The surface of holo-[acyl-carrier-protein] synthase covered by this binder is mostly helical, a patch of aromatic and aliphatic side chains bordered by lysine and arginine. The target comes from the Terrabacteria group, and its partner is a minibinder of 94 residues. Every structure and outcome here is computed, and none is measured.

Target sequence: MEMLLGTDIIEVDRIKRAIENGGRKFSEKVFTLNEIEYCESRKAGKYQSYAARFAAKEAVSKAFGTGIGKNAAFSEIEILKDSLGKPYVRLSGKAKEFYDSLGTAGISVSLSHCRAYAVAYAVISLGDSFKNKI

Starting binder sequence: GDRDRDRDRDRDRDRDRDYSDDRVEEVIRKLEKVVIREFPPADGGPKRLSDLLADSEYYIGVQIHLDKIEDEIKEIAREEGMSPNDVEDILFDL

At the outset, the binder's fourth helix lays Tyr59, Ile60, Gln63 and Ile64 around the target's Phe26, while its fifth helix reaches the target's Lys25. Each mutant is made from the best design so far, called the template, and is compared with it. All replacements are in the binder.

## Mutant 1: positions 59 and 64

Changing tyrosine 59 to phenylalanine and isoleucine 64 to leucine reduces predicted binding. Phe59 lacks the hydroxyl but still lies against the target's Lys25, Phe26 and Lys29. Leu64 keeps the backbone hydrogen bond to target Arg14, while packing against that arginine passes to the binder's His65. These small shifts do not clearly explain the loss.

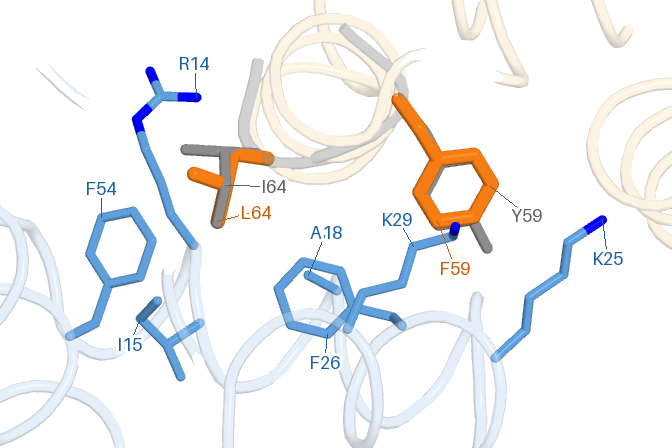
Tyrosine 59 to phenylalanine and isoleucine 64 to leucine, with old side chains gray, new ones orange, and target residues including Arg14, Phe26 and Lys29 blue. Dashes in these pictures mark polar contacts in a single prediction; some don't hold up in repeat predictions, and the text doesn't count them.

## Mutant 2: positions 59, 63 and 93

With tyrosine 59 to aspartate, glutamine 63 to serine and aspartate 93 to threonine, the design is far less likely to bind, by the model. No reliable placement on the target emerges. Tyr59 and Gln63 both cover target Phe26 in the template, so shorter polar side chains may leave that ring exposed.

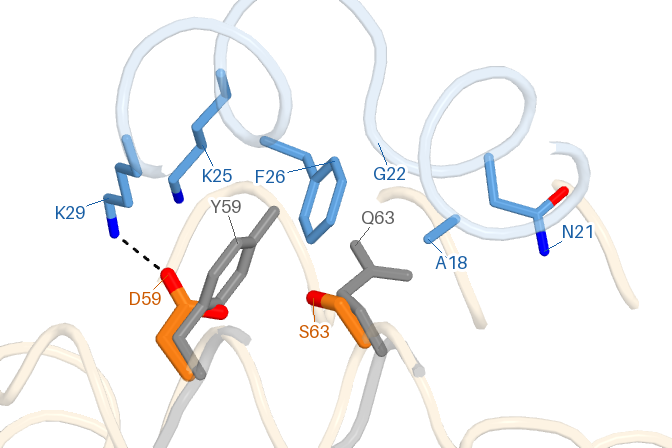
Tyrosine 59 to aspartate and glutamine 63 to serine, near target Lys25, Phe26 and Lys29.

## Mutant 3: positions 56, 57 and 59

Serine 56 to methionine, glutamate 57 to aspartate and tyrosine 59 to glutamine are together predicted to destabilize the complex greatly. The binder's position becomes uncertain, leaving only the old contacts as clues. Target Lys29 loses both the hydroxyl of Ser56 and the ring of Tyr59 as binder partners, a plausible cause.

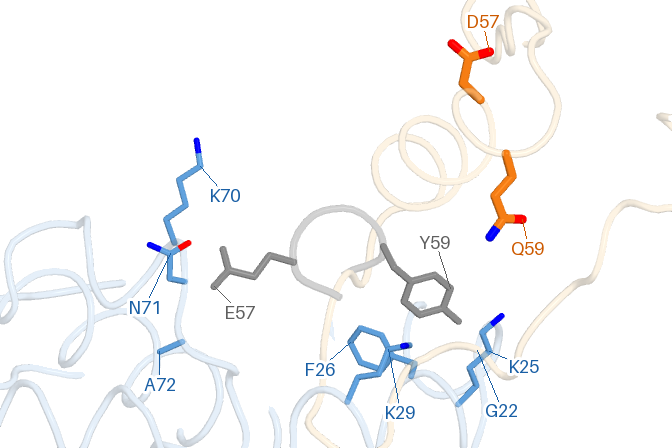
Glutamate 57 to aspartate and tyrosine 59 to glutamine, laid onto the template's pose near target Phe26, Lys29 and Lys70.

## Mutant 4: positions 59, 60 and 63

Replacing tyrosine 59 with methionine, isoleucine 60 with methionine and glutamine 63 with glutamate sharply reduces predicted binding. The model cannot settle on a bound arrangement. In the template, Ile60 sits among the target's Phe26, Lys29, Val30, Phe54 and Phe74. Flexible methionines may fit this area poorly, and a charge beside Phe26 could add to the cost.

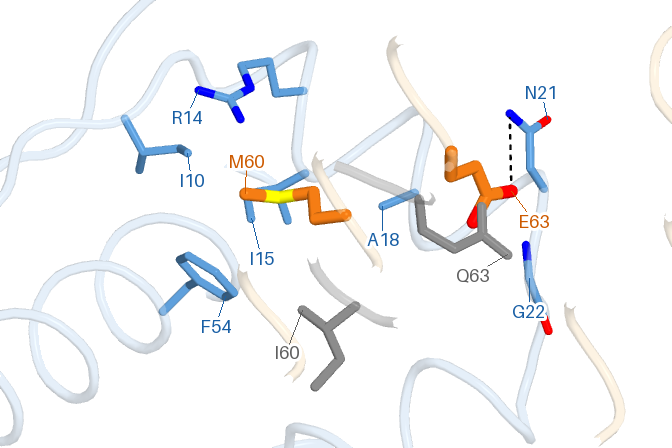
Isoleucine 60 to methionine and glutamine 63 to glutamate, with target Ile15, Ala18 and Phe54.

## Mutant 5: positions 64 and 65

The pairing of isoleucine 64 to leucine with histidine 65 to leucine is much less likely to bind, by the model. It yields no trustworthy pose. The template's His65 only grazes target Arg14, and leucine preserves the hydrophobic character of position 64, so the old contacts do not account for so large an effect.

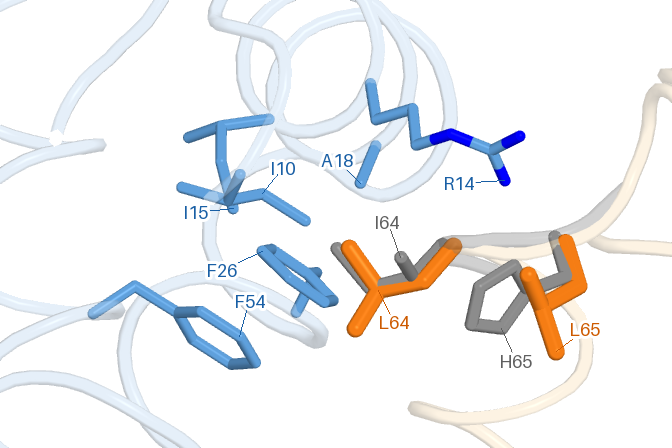
Isoleucine 64 to leucine and histidine 65 to leucine, beside target Arg14, Ile15 and Phe54.

## Mutant 6: positions 60 and 64

Isoleucine 60 to arginine and isoleucine 64 to valine leave predicted binding greatly reduced. Although the new contacts cannot be read with confidence, the chemistry suggests a reason. Arginine brings a long, charged side chain to a hydrophobic hollow, and valine offers less bulk to cover the target's Ile15, Phe26 and Phe54.

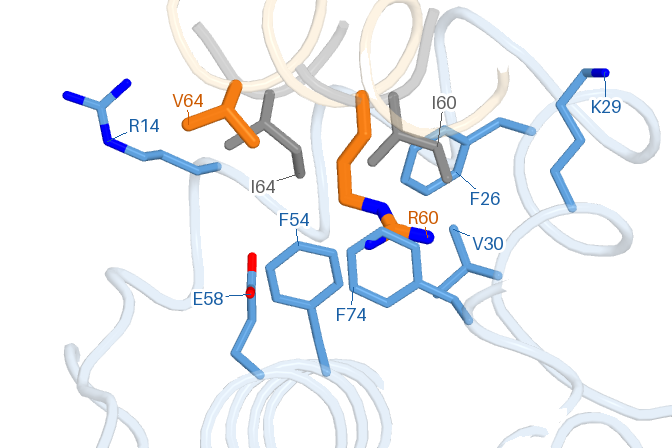
Isoleucine 60 to arginine and isoleucine 64 to valine, laid onto the template's pose among target Phe26, Val30, Phe54 and Phe74.

## Mutant 7: positions 56, 57 and 64

This mutant combines serine 56 to glutamine, glutamate 57 to serine and isoleucine 64 to leucine, and is predicted to destabilize the complex severely. Ser57 gains a hydrogen bond to the backbone of target Ile68. However, Gln56 fails to keep the hydrogen bond to target Lys29, and the binder's Ile60 also stops packing there. The looser hold on that lysine may outweigh the gain.

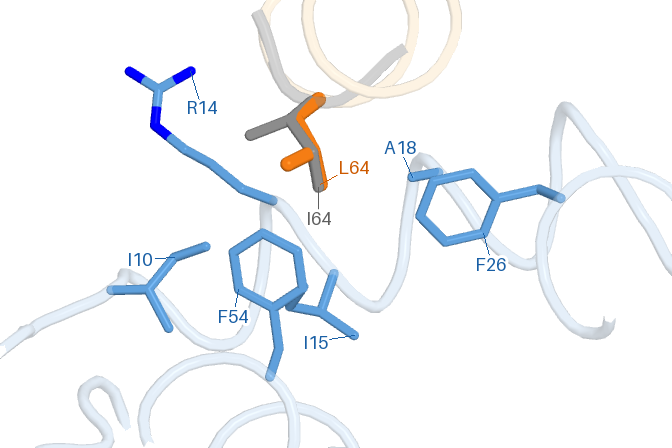
Isoleucine 64 to leucine, with target Arg14, Ile15, Phe26 and Phe54.

## Mutant 8: positions 56 and 63

Serine 56 to glutamate and glutamine 63 to phenylalanine make the design less likely to bind, by the model. Glu56 might be expected to pair with target Lys29, but instead lies against target Ala73 and Phe74, hydrogen bonding to the latter's backbone. Phe63 stays on target Phe26. The binder's Tyr59 and Ile60 lose their packing on target Lys25 and Lys29 respectively, which may cost more than the new contacts return.

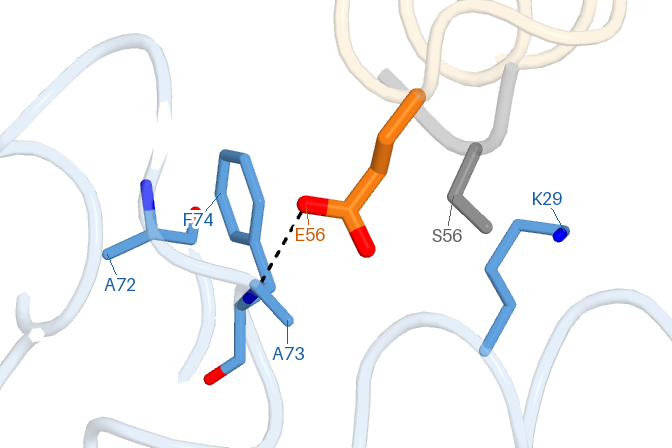
Serine 56 to glutamate, with target Lys29, Ala73 and Phe74.

## Mutant 9: positions 64 and 88

Changing isoleucine 64 to leucine and glutamate 88 to isoleucine improves predicted binding. Leu64 retains the partners of the old isoleucine. On the fifth helix, Ile88 rests against target Asn21, which the glutamate scarcely reaches. The binder's Phe92 joins it there, and its Gln63 gains contact with target Ala18.

Since Leu64 also occurs in three poorer mutants, better coverage around Asn21 is an attractive explanation, though neither replacement is tested alone. Both are carried forward in the new template.

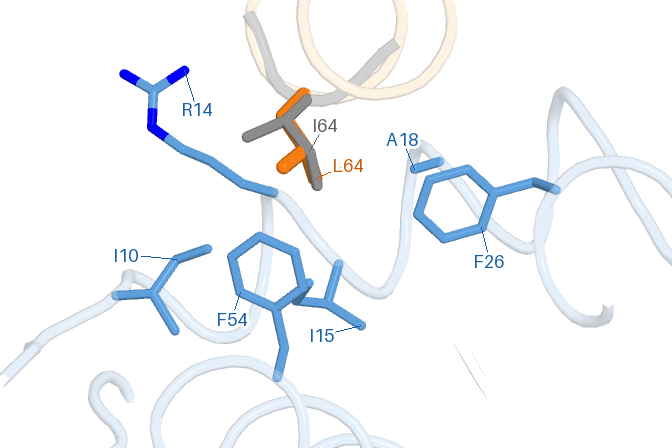
Isoleucine 64 to leucine, among target Arg14, Ile15, Ala18, Phe26 and Phe54.

## Mutant 10: positions 63 and 68

After glutamine 63 to phenylalanine and lysine 68 to leucine, predicted binding is greatly reduced. Phe63 keeps contact with target Phe26 but gives up Ala18, and the binder's Ser56 loses its hydrogen bond to target Lys29. Position 68 has no consistent target contact in either form. The losses may contribute, but the size of the drop is unexplained.

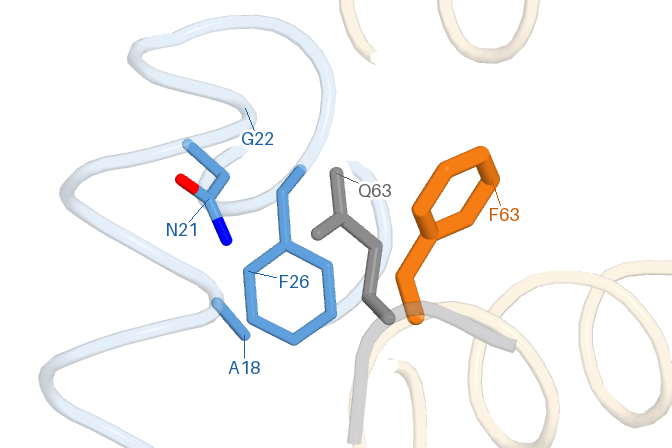
Glutamine 63 to phenylalanine, near target Ala18, Asn21, Gly22 and Phe26.

## Mutant 11: positions 57 and 65

Glutamate 57 to lysine and histidine 65 to asparagine leave predicted binding essentially unchanged. Lys57 hydrogen bonds to the backbone of target Ala72 and leans on Phe74, while Asn65, like the histidine, only brushes target Arg14. Extra contacts at the rim need not bring a net benefit, perhaps because ordering a flexible lysine has its own cost. The template stays as it is.

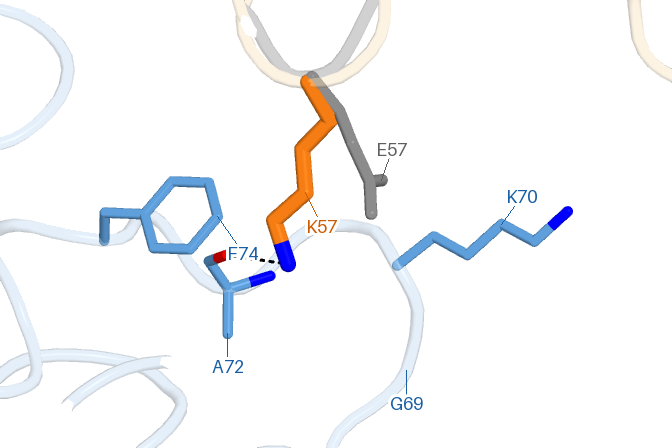
Glutamate 57 to lysine, beside target Gly69, Lys70, Ala72 and Phe74.

## Mutant 12: positions 56, 60 and 70

A design with serine 56 to proline, isoleucine 60 to alanine and glutamate 70 to lysine is far less likely to bind, by the model. It has no dependable pose, and each replacement could be responsible. Proline removes the hydroxyl that bonds to target Lys29 and may distort the helix. Alanine is probably too small to reach the target's Phe26, Val30 and Phe74. Lysine reverses the charge that forms a salt bridge with target Arg17.

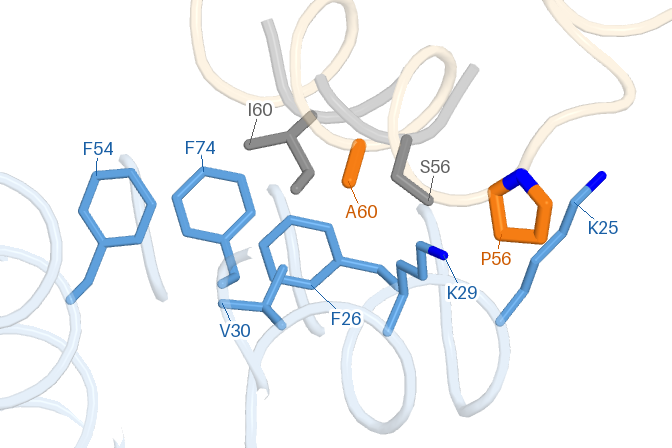
Serine 56 to proline and isoleucine 60 to alanine, with target Phe26, Lys29, Val30 and Phe74.

## Mutant 13: positions 63, 65 and 92

Glutamine 63 to arginine, histidine 65 to leucine and phenylalanine 92 to leucine are predicted to destabilize the complex strongly. Where the binder would sit is unclear. Arginine may be a poor match for the target's nonpolar Ala18 and Phe26, and leucine may not reproduce the packing of Phe92 on target Asn21. Leu65 is shared with mutant 5, which also fares badly.

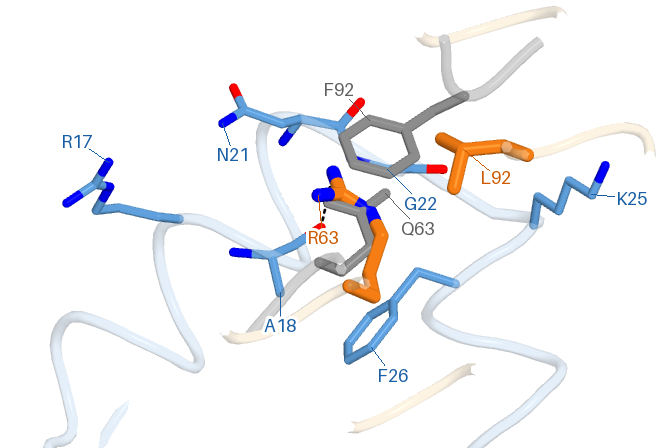
Glutamine 63 to arginine and phenylalanine 92 to leucine, near target Ala18, Asn21, Lys25 and Phe26.

## Mutant 14: positions 57, 59 and 64

With glutamate 57 to aspartate, tyrosine 59 to tryptophan and leucine 64 to methionine, predicted binding is steeply reduced. Asp57 remains peripheral, Trp59 keeps the tyrosine's partners, and Met64 extends to target Ile10. Yet the binder's Ile60 comes off target Phe26, and its Phe92 off target Asn21. The longer side chains may be displacing their neighbors.

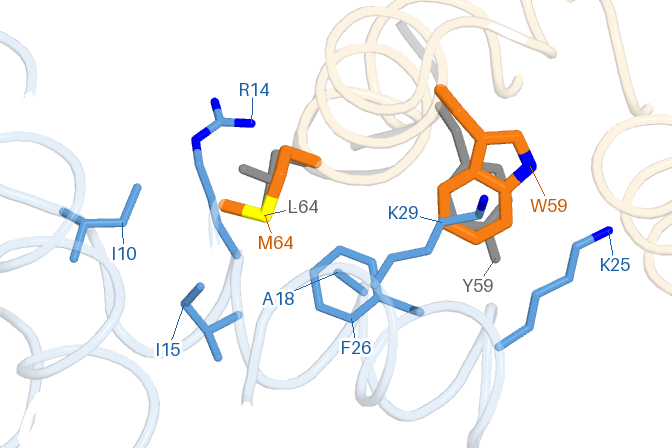
Tyrosine 59 to tryptophan and leucine 64 to methionine, with target Ile10, Arg14, Phe26 and Lys29.

## Mutant 15: positions 56, 63 and 92

Serine 56 to aspartate, glutamine 63 to phenylalanine and phenylalanine 92 to arginine are together predicted to stabilize the complex. Asp56 turns the hydrogen bond with target Lys29 into a salt bridge. Phe63 spreads over the target's Asn21, Gly22 and Phe26, and Arg92 meets Gly22 while keeping the backbone hydrogen bond to target Lys25. The binder's Leu66 also reaches target Asn21, although its Leu64 leaves target Ile15.

Charge pairing and a flat ring over a glycine both make chemical sense. However, Phe63 appears in the poorer mutants 8 and 10, so any benefit from it seems to depend on its surroundings. All three replacements enter the template.

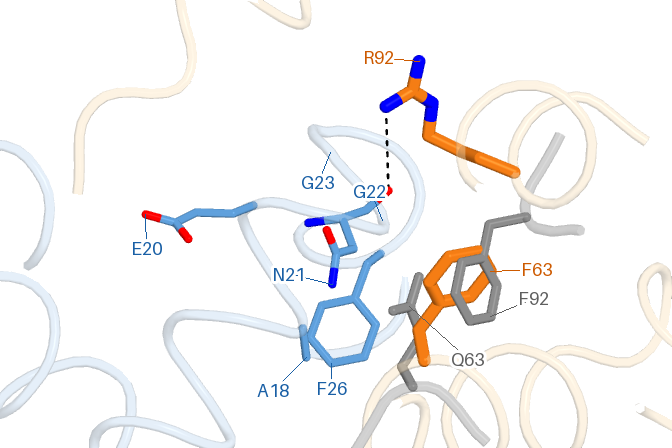
Glutamine 63 to phenylalanine and phenylalanine 92 to arginine, beside target Asn21, Gly22 and Phe26.

## Mutant 16: positions 3 and 67

Arginine 3 to alanine and aspartate 67 to phenylalanine give a design that is less likely to bind, by the model. Position 3 lies in a loop without lasting target contact. Asp67 forms a salt bridge with target Arg14, whereas Phe67 finds no steady partner, making the lost charge pair the likelier cause.

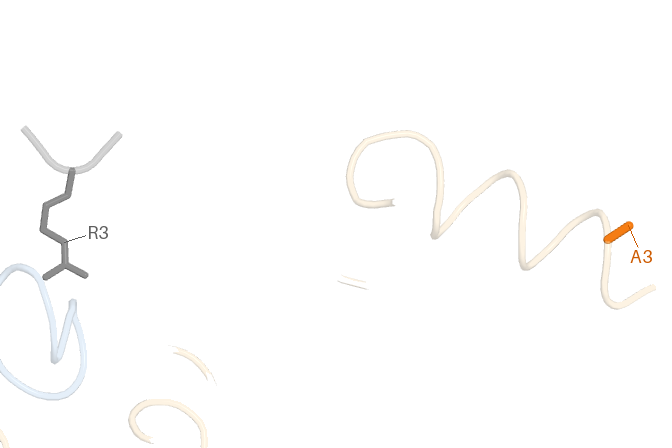
Arginine 3 to alanine, with the old binder laid onto the new pose and no target residue close enough to draw.

## Mutant 17: positions 28 and 61

Following isoleucine 28 to valine and glycine 61 to arginine, predicted binding is about the same. Neither position engages the target consistently, before or after. Position 28 belongs to the second helix, and position 61, though on the main binding helix, apparently has room for a large side chain. Neither replacement is kept.

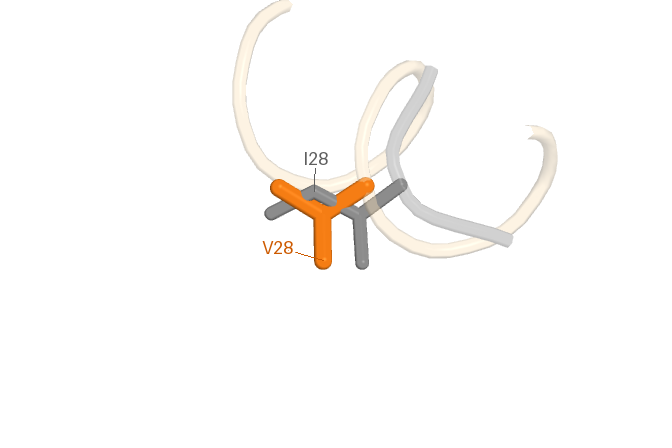
Isoleucine 28 to valine, with no target residue near enough to show.

## Mutant 18: positions 59, 65 and 94

Tyrosine 59 to aspartate, histidine 65 to glutamine and leucine 94 to tryptophan greatly reduce predicted binding. Asp59 gains a salt bridge to target Lys29 but surrenders the ring's packing on the target's Lys25, Phe26 and Lys29. In this template His65 hydrogen bonds to target Arg14 and rests against it, while Gln65 hardly reaches it. Trp94 makes no stable contact. The new charge pair apparently cannot repay these losses.

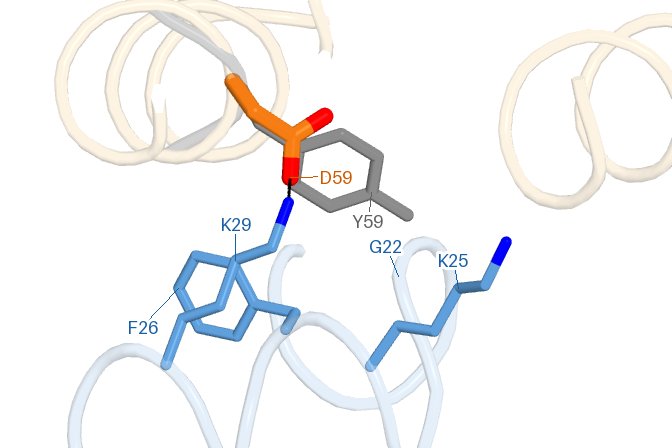
Tyrosine 59 to aspartate, with target Gly22, Lys25, Phe26 and Lys29.

## The final design and what the target wants

The best design is mutant 15, which is far more likely to bind than the starting design, by the model. It carries Leu64 and Ile88 from mutant 9, together with Asp56, Phe63 and Arg92.

Final binder sequence: GDRDRDRDRDRDRDRDRDYSDDRVEEVIRKLEKVVIREFPPADGGPKRLSDLLADDEYYIGVFLHLDKIEDEIKEIAREEGMSPNDVIDILRDL

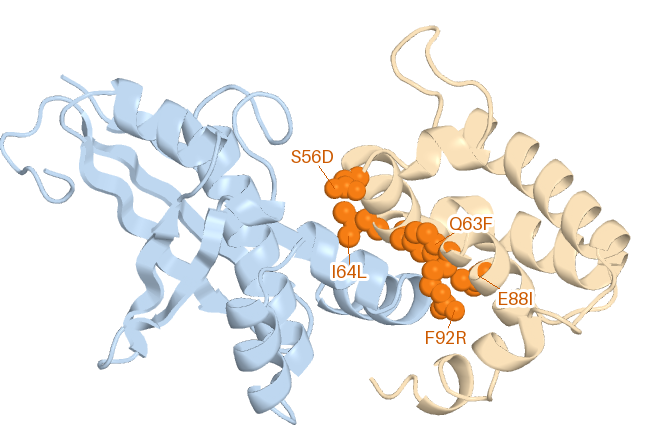
The whole final complex, with the target pale blue, the binder pale orange and side chains that differ from the start as orange spheres.

The predictions favor a helix with a closely fitted hydrophobic face. Tyr59 supplies an aromatic ring along the target's Lys25, Phe26 and Lys29, and Ile60 supplies a branched side chain against target Phe26, Val30 and Phe74. Position 64 suits a medium aliphatic residue facing target Arg14 and Phe54. Around the target's Asn21 and Gly22, the favored design adds cover from Phe63, Leu66, Ile88 and Arg92, which are supported only in combination.

At the edges, the predictions favor polar partners for the target's basic residues: Asp56 for Lys29, and Asp67 with His65 for Arg14. They disfavor designs that replace Tyr59, even with another aromatic, that shrink or charge position 60, or that remove the acid at 67. Because every mutant carries several replacements, these preferences are inferences, but they point to keeping the hydrophobic center intact and extending its coverage with matched charges on either side.